User: The target is a nucleotide-binding universal stress protein (UspA family) from Loktanella salsilacus.

Target sequence: MITKVMVCFDGSDHAVSALLNAADLAQKYQAALDVATVMHIDMNAIAVGGSAVMIPIHEEEAKANAEAILENAAKLVQEAGYAAPSVHVLRGTPAEAILEHAKLTNADMIVAGRRGYGTLRGMLVGSVSQKLIAHATCPVLIT

Starting binder: SKEEARELAKDVKEIILRNSSNGNADFILAIPYYDEDSPDDEISIYLFIYEDGKLTEEEYTIQ

Predicted complex (target, then binder):
């Protein structure tokens, strides 16, 4: 039984399609919709004792950008006539962050877009989508 | 069960076609399942691929 649908949203055109499809599915099953985005953190290398060390930069800006993406997602869902979703900013590497959040929140389905301009077949090789399909414990929809 | 997976795939197809502005509704739906009689570290997947107006099913195991 599907009671929670999680959708991964990065603001791309395919992500909008995935978002609205996820909202429609959630409404069909009377399930909660959870919209998550993975925060993009820039890393900068600096030298420490002759070694390179990666340091995150612009973290507050990255969080603010992620929150703006989610605010727009909630607006799009509600403008399409669906109930307001919950929203979450995730940290870490994309596939791992998505899988961990889905497990912690007991998501019954994960929805993700095709990452903009990629082909459907191209997404089956070396992609975040491939990692989600291989490791999720709930259904994964790539649309 | 496999029948339940097919019902979910049917629901997904209907919704994606309904929301497609140009009728192009390609998708991949992967549904993991665990067989109680299988080794604990094996996960099987029902894979539904809708592409070029055709829905195909595949099944495979990940160790």
């Amino acid at each position: 039984m599907i009671t929670k649908v999680m959708v991964c949203f990065d603001g791309s055109d395919h992500a909008v399609s995935a978002l609205l499809n996820a909202a429609d599915l959630a409404q069909k099953y009377q399930a909660a919709l959870d919209v998550a985005t993975v925060m993009h953190i820039d890393m900068n290398a600096i030298a420490v004792g002759g070694s390179a060390v990666m340091i995150p930069i612009h973290e507050e800006e990255a969080k603010a950008n992620a929150e703006a993406i989610l605010e727009n997602a909630a607006k799009l869902v509600q403008e399409a006539g669906y109930a307001a979703p919950s929203v979450h900013v995730l940290r870490g590497t994309p596939a791992e962050a998505i899988l961990e959040h889905a497990k912690l929140t007991n998501a019954d389905m994960i929805v993700a877009g095709r990452r903009g301009y990629g082909t459907l077949r191209g997404m089956l090789v070396g992609s975040v989508s491939q990692k989600l399909i291989a490791h999720a414990t709930c259904p994964v929809l790539i649309t | 069960s496999k029948e339940e997976a097919r019902e979910l795939a049917k629901d997904v197809k209907e919704i994606i076609l309904r929301n497609s502005s140009n009728g192009n509704a390609d998708f991949i739906l992967a549904i993991p399942y665990y067989d109680e009689d299988s080794p604990d570290d094996e996960i099987s997947i029902y894979l539904f691929i809708y592409e070029d107006g055709k829905l195909t099913e595949e099944e495979y195991t990940i160790q």

Advisor: All structures and binding effects here come from computation, not measurement.

User: Which binds more strongly, the starting binder or a variant with Ile15 to Tyr and Ile16 to Val?

Advisor: The starting binder, by prediction, so it remains the parent sequence. In its first helix, Tyr15 keeps isoleucine's contacts with target Asp24, Leu25 and Lys28, while Val16 loses target Leu141. Binder Arg18 also loses its salt bridge to Asp24. The bulky ring may unsettle the helix's fit, though neither mutation is isolated.

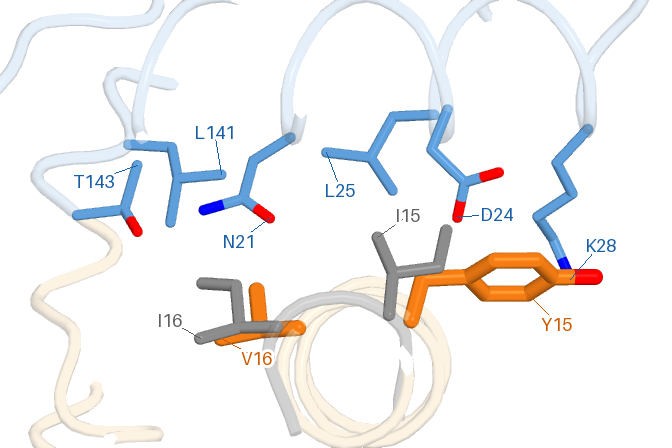
Ile15 to Tyr and Ile16 to Val near target Asp24, Leu25, Lys28 and Leu141, with old side chains gray, new ones orange and target residues blue. Throughout, dashed lines are the polar contacts of just the one model drawn; the discussion ignores those that don't recur across predictions.

User: Do Ile31 to Val and Asp35 to Asn compromise binding?

Advisor: No, predicted binding matches the parent's. Valine, in the binder's first strand, still reaches target Pro139, and loop position 35 makes no stable contact either way.

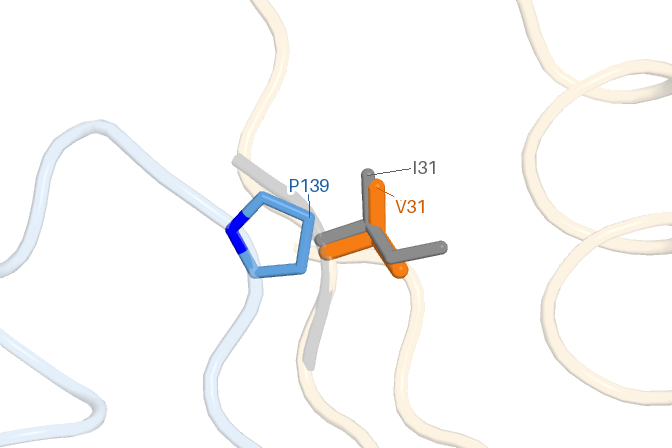
Ile31 to Val beside target Pro139.

User: Is the binder improved by Ala30 to Leu and Pro32 to Asp?

Advisor: It appears not; modelled binding worsens. Leu30 keeps the contact with target Ile133 and the backbone hydrogen bond to Val140. Pro32 rests against target Thr137 and Cys138, whereas aspartate only grazes Ala136 and Thr137. Trading that nonpolar ring for a charge is the likelier cost.

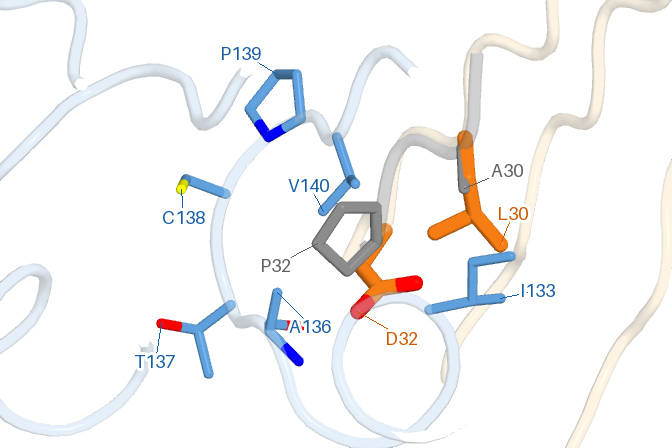
Ala30 to Leu and Pro32 to Asp near target Ile133, Thr137, Cys138 and Val140.

User: Phe27 to Trp with Ala30 to Thr would impair recognition of the target. True?

Advisor: Not true; predicted recognition stays steady. Tryptophan covers target Leu141 and Thr143 as phenylalanine does, and threonine preserves alanine's contacts. Both strand positions seem to have some spare room.

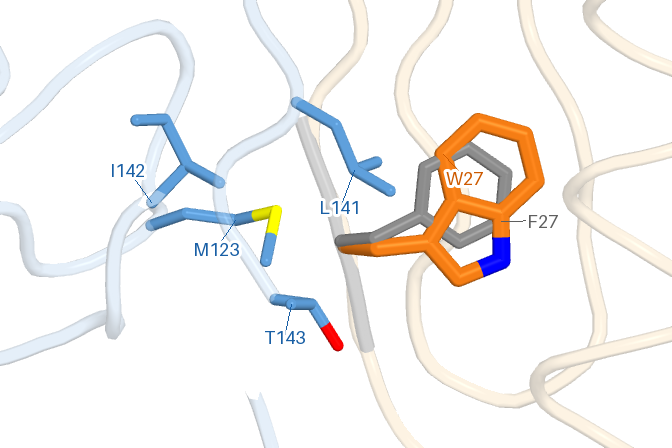
Phe27 to Trp beside target Leu141 and Thr143.

User: Do Asp11 to Ile and Leu29 to Ala sacrifice binding strength?

Advisor: Yes, computed strength falls. Ile11 still touches target Lys28 and Tyr29 but cannot form aspartate's hydrogen bond to the tyrosine. Ala29 is too short to keep leucine's hydrophobic packing against target Leu141. Either loss could be responsible.

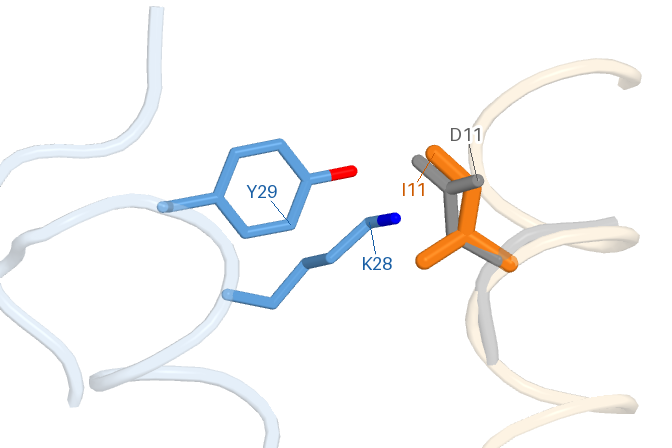
Asp11 to Ile beside target Lys28 and Tyr29.

User: How does Ile16 to Asn with Ile28 to Met rank against the parent sequence?

Advisor: They look equivalent in the predictions. Asn16 exchanges contact with target Leu141 for hydrogen bonds to Asn21 and Thr143. Met28 trades packing against target Leu120 for Ile142, keeping Leu124 and the backbone bond to Ile142. Gains and losses may balance.

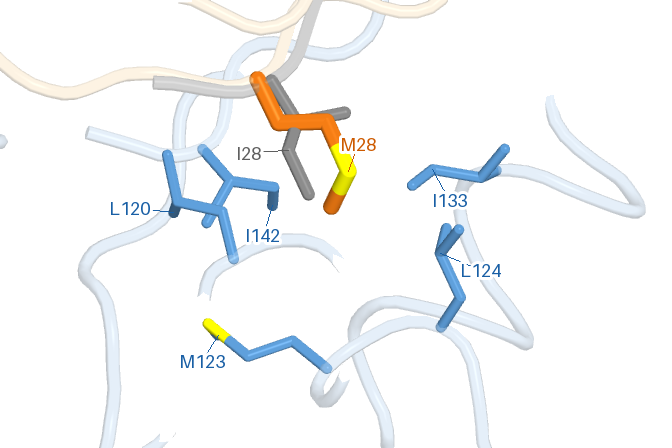
Ile28 to Met among target Leu120, Leu124 and Ile142.

User: Do Phe27 to Lys and Tyr60 to Lys compromise binding?

Advisor: Yes, predicted binding is far weaker. Lys27 keeps target Thr143 but loses Leu141, and binder Val12, Ile16 and Ile28 shed hydrophobic contacts too. Tyr60 only brushes target Ile133, and its replacement has no stable partner. A charge replacing the ring at 27 is therefore the main suspect.

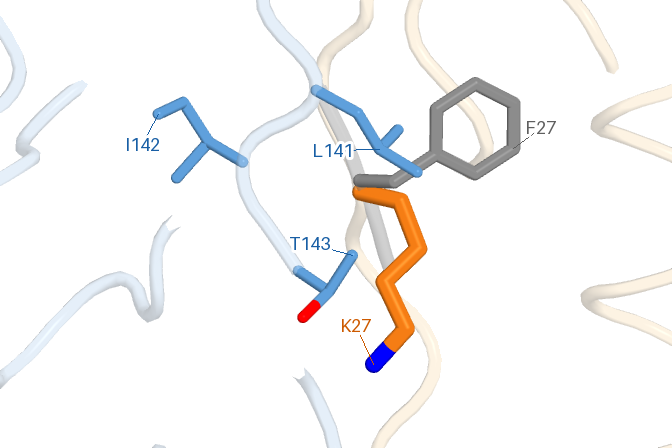
Phe27 to Lys beside target Leu141 and Thr143.

User: Is the binder improved by Ile15 to Val and Ile16 to Ala?

Advisor: It appears so in the models, and this becomes the parent sequence. Val15 keeps target Asp24 and Leu25 and exchanges Lys28 for Asn21. Ala16 gives up target Leu141 and just skims Asn21, so that hydrophobic contact looks dispensable. Smaller side chains may let the helix settle better against the target.

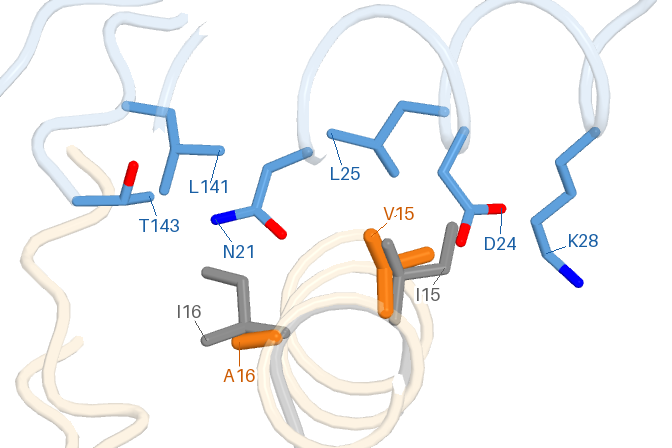
Ile15 to Val and Ile16 to Ala near target Asn21, Asp24, Leu25 and Leu141.

User: Asn24 to Gln with Thr56 to Gln would impair recognition. True?

Advisor: Not true; computed recognition holds steady. Binder loop position 24 loses a faint contact with target Arg114. In the third strand, the longer Gln56 hydrogen-bonds to target Arg121, which threonine hardly reaches, without evident net benefit.

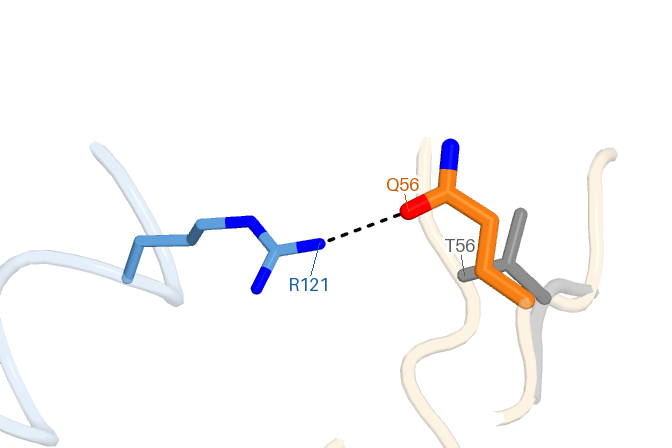
Thr56 to Gln beside target Arg121.

User: Do Leu8 to Glu and Glu58 to Lys sacrifice binding strength?

Advisor: No, predicted strength is preserved. Yet Glu8 loosens leucine's packing against target Ile2, Tyr29 and Pro139, and Lys58 forfeits the salt bridge to target Arg121. The contacts don't explain this tolerance.

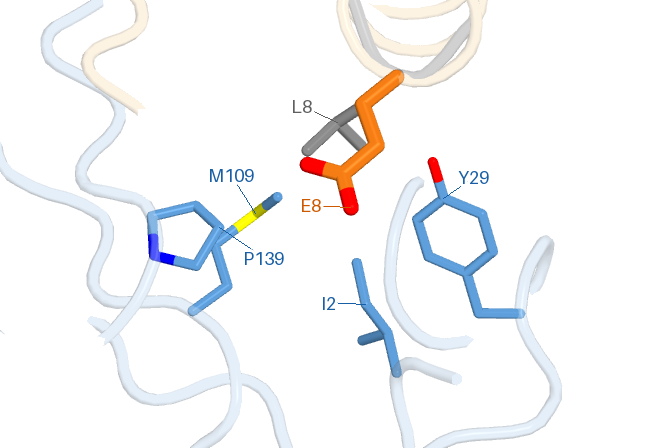
Leu8 to Glu near target Ile2, Tyr29 and Pro139.

User: Which binds more strongly, the parent sequence or a variant with Ile49 to Thr and Glu51 to Lys?

Advisor: The variant appears stronger in the predictions and becomes the parent. In the second strand, position 49 shifts from target Arg121 to Met123. Position 51 leaves target Leu120 to lie along Gly122 and Met123, hydrogen-bonding to the glycine's backbone, which glutamate's side chain cannot do as a donor. Binder Leu47 and Glu58 now press against Arg121. This closer fit may explain the pair's gain.

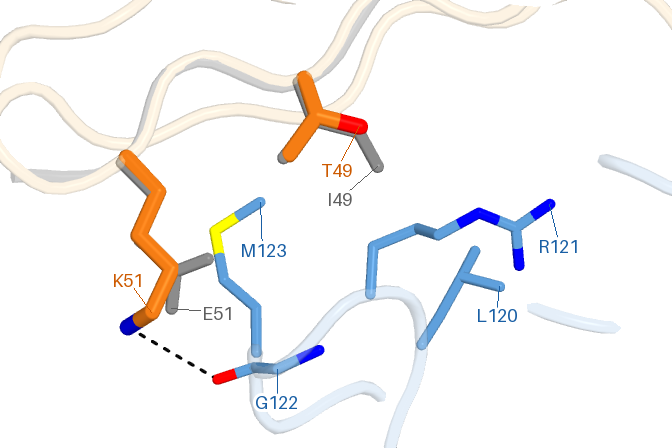
Ile49 to Thr and Glu51 to Lys beside target Leu120, Arg121, Gly122 and Met123.

User: Do Glu3 to Arg and Ile62 to Phe compromise binding?

Advisor: No, they are a predicted improvement, and both are carried forward. Phe62, in the third strand, spans target Ile133 and Ala134, where isoleucine reaches only Ala134. Binder Pro32 also gains target Pro139. Broader hydrophobic coverage may help, although position 3, without stable contacts before or after, could contribute through its charge.

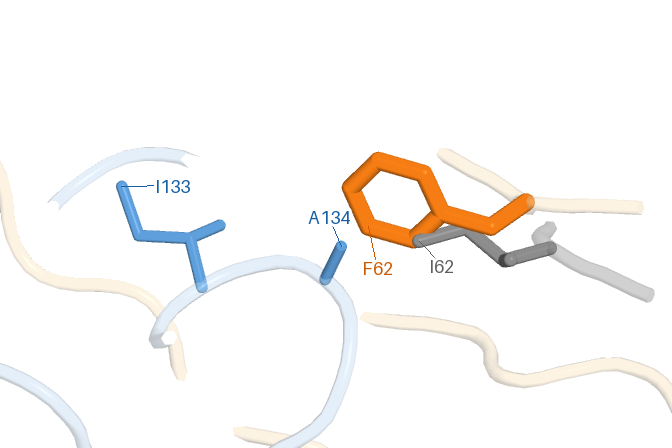
Ile62 to Phe beside target Ile133 and Ala134.

User: Is the binder improved by Ser20 to Ala and Glu42 to Asp?

Advisor: It appears not; modelled binding is essentially unchanged. Both positions lie in loops and make no lasting target contact in either form.

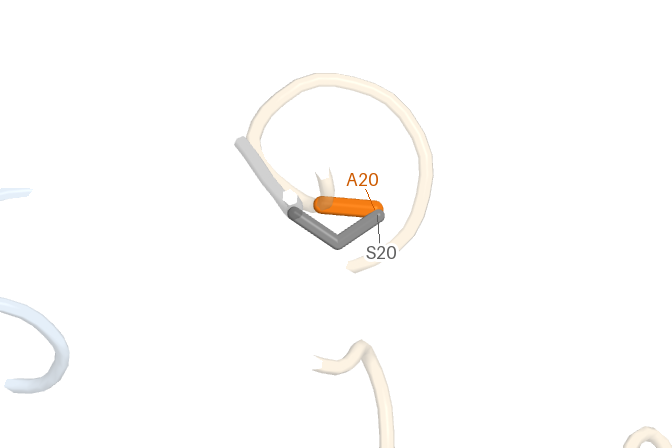
Ser20 to Ala, with no target residue close enough to draw.

User: Val15 to Tyr with Phe27 to Lys would impair recognition. True?

Advisor: True, predicted recognition suffers badly. Tyr15 hydrogen-bonds to target Asp24 and exchanges Asn21 for Lys28, but binder Asp11 loses its salt bridge to that lysine. Lys27 hydrogen-bonds to target Thr143 and again loses Leu141. The new polar bonds seem a poor substitute, and each mutation also appears in an earlier weaker variant.

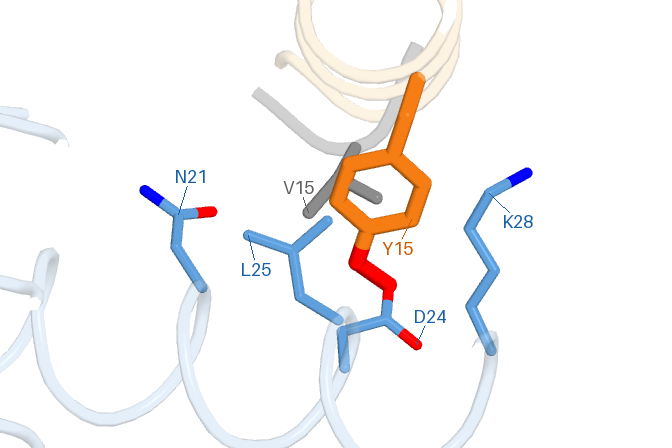
Val15 to Tyr among target Asn21, Asp24, Leu25 and Lys28.

User: Do Val15 to Thr and Phe27 to Asn sacrifice binding strength?

Advisor: Yes, the variant is expected to bind more weakly. Thr15 keeps valine's partners and Asn27 still touches target Leu141 and Thr143, but both put polar groups against leucines, which probably costs hydrophobic burial. Binder Glu14 also loses its salt bridge to target Lys28.

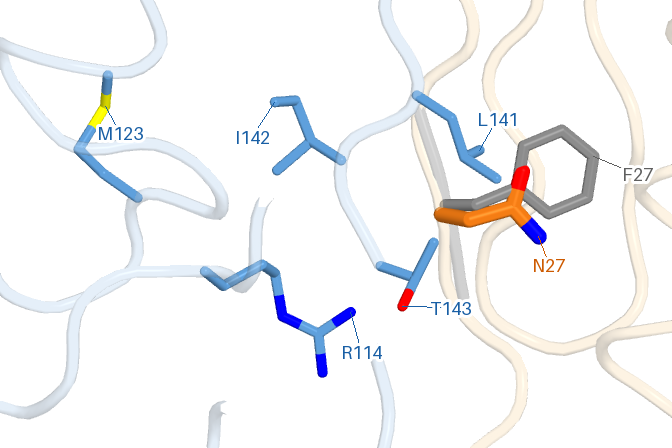
Phe27 to Asn beside target Leu141 and Thr143.

User: How does Ile45 to Leu with Phe62 to Ile rank against the parent sequence?

Advisor: Their predicted binding is about equal, so the parent stays. Position 45 only brushes target Ile133 either way. Ile62 keeps target Ala134 and loses Ile133, which cautions against crediting the phenylalanine alone for the earlier gain.

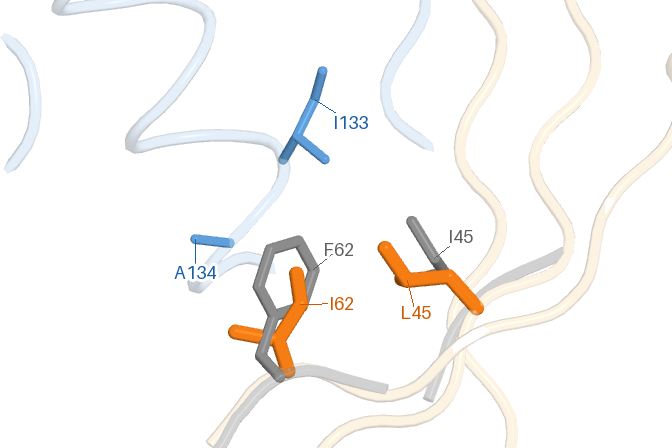
Phe62 to Ile and Ile45 to Leu near target Ile133 and Ala134.

User: Which design is best overall?

Advisor: The one carrying Glu3 to Arg, Ile15 to Val, Ile16 to Ala, Ile49 to Thr, Glu51 to Lys and Ile62 to Phe. It is predicted to bind far better than the starting binder, with a confidently modelled interface.

Final binder: SKREARELAKDVKEVALRNSSNGNADFILAIPYYDEDSPDDEISIYLFTYKDGKLTEEEYTFQ

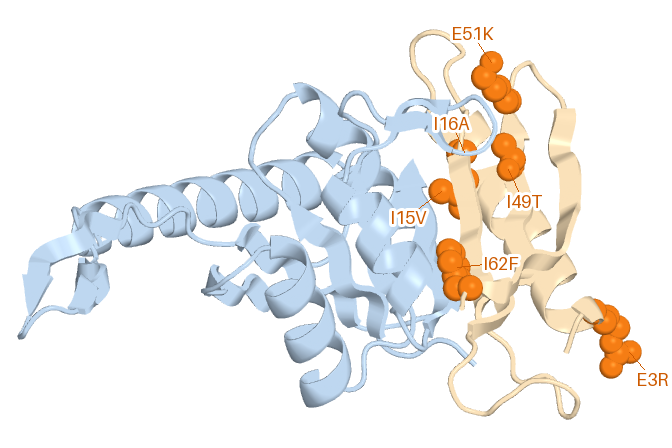
The final complex, with the target pale blue, the binder pale orange and side chains that differ from the start as orange spheres.

User: What does this target want from a binder?

Advisor: The predictions favor a strand that pairs with target Val140 and Ile142 through the backbones of binder residues 28 and 30. Along it, they favor an aromatic residue at 27 and leucine at 29 over target Leu141, with proline at 32.

On the helix, they favor small nonpolar side chains at 15 and 16, with Asp11 and Arg18 meeting target Lys28, Tyr29 and Asp24. Thr49 with Lys51 suits the target's Arg121 to Met123 stretch, and either phenylalanine or isoleucine at 62 suits Ala134.

They argue against lysine or asparagine at 27, tyrosine at 15, alanine at 29, aspartate at 32 and losing the hydrogen bond at 11, though all these mutations come in pairs, so individual blame remains an inference.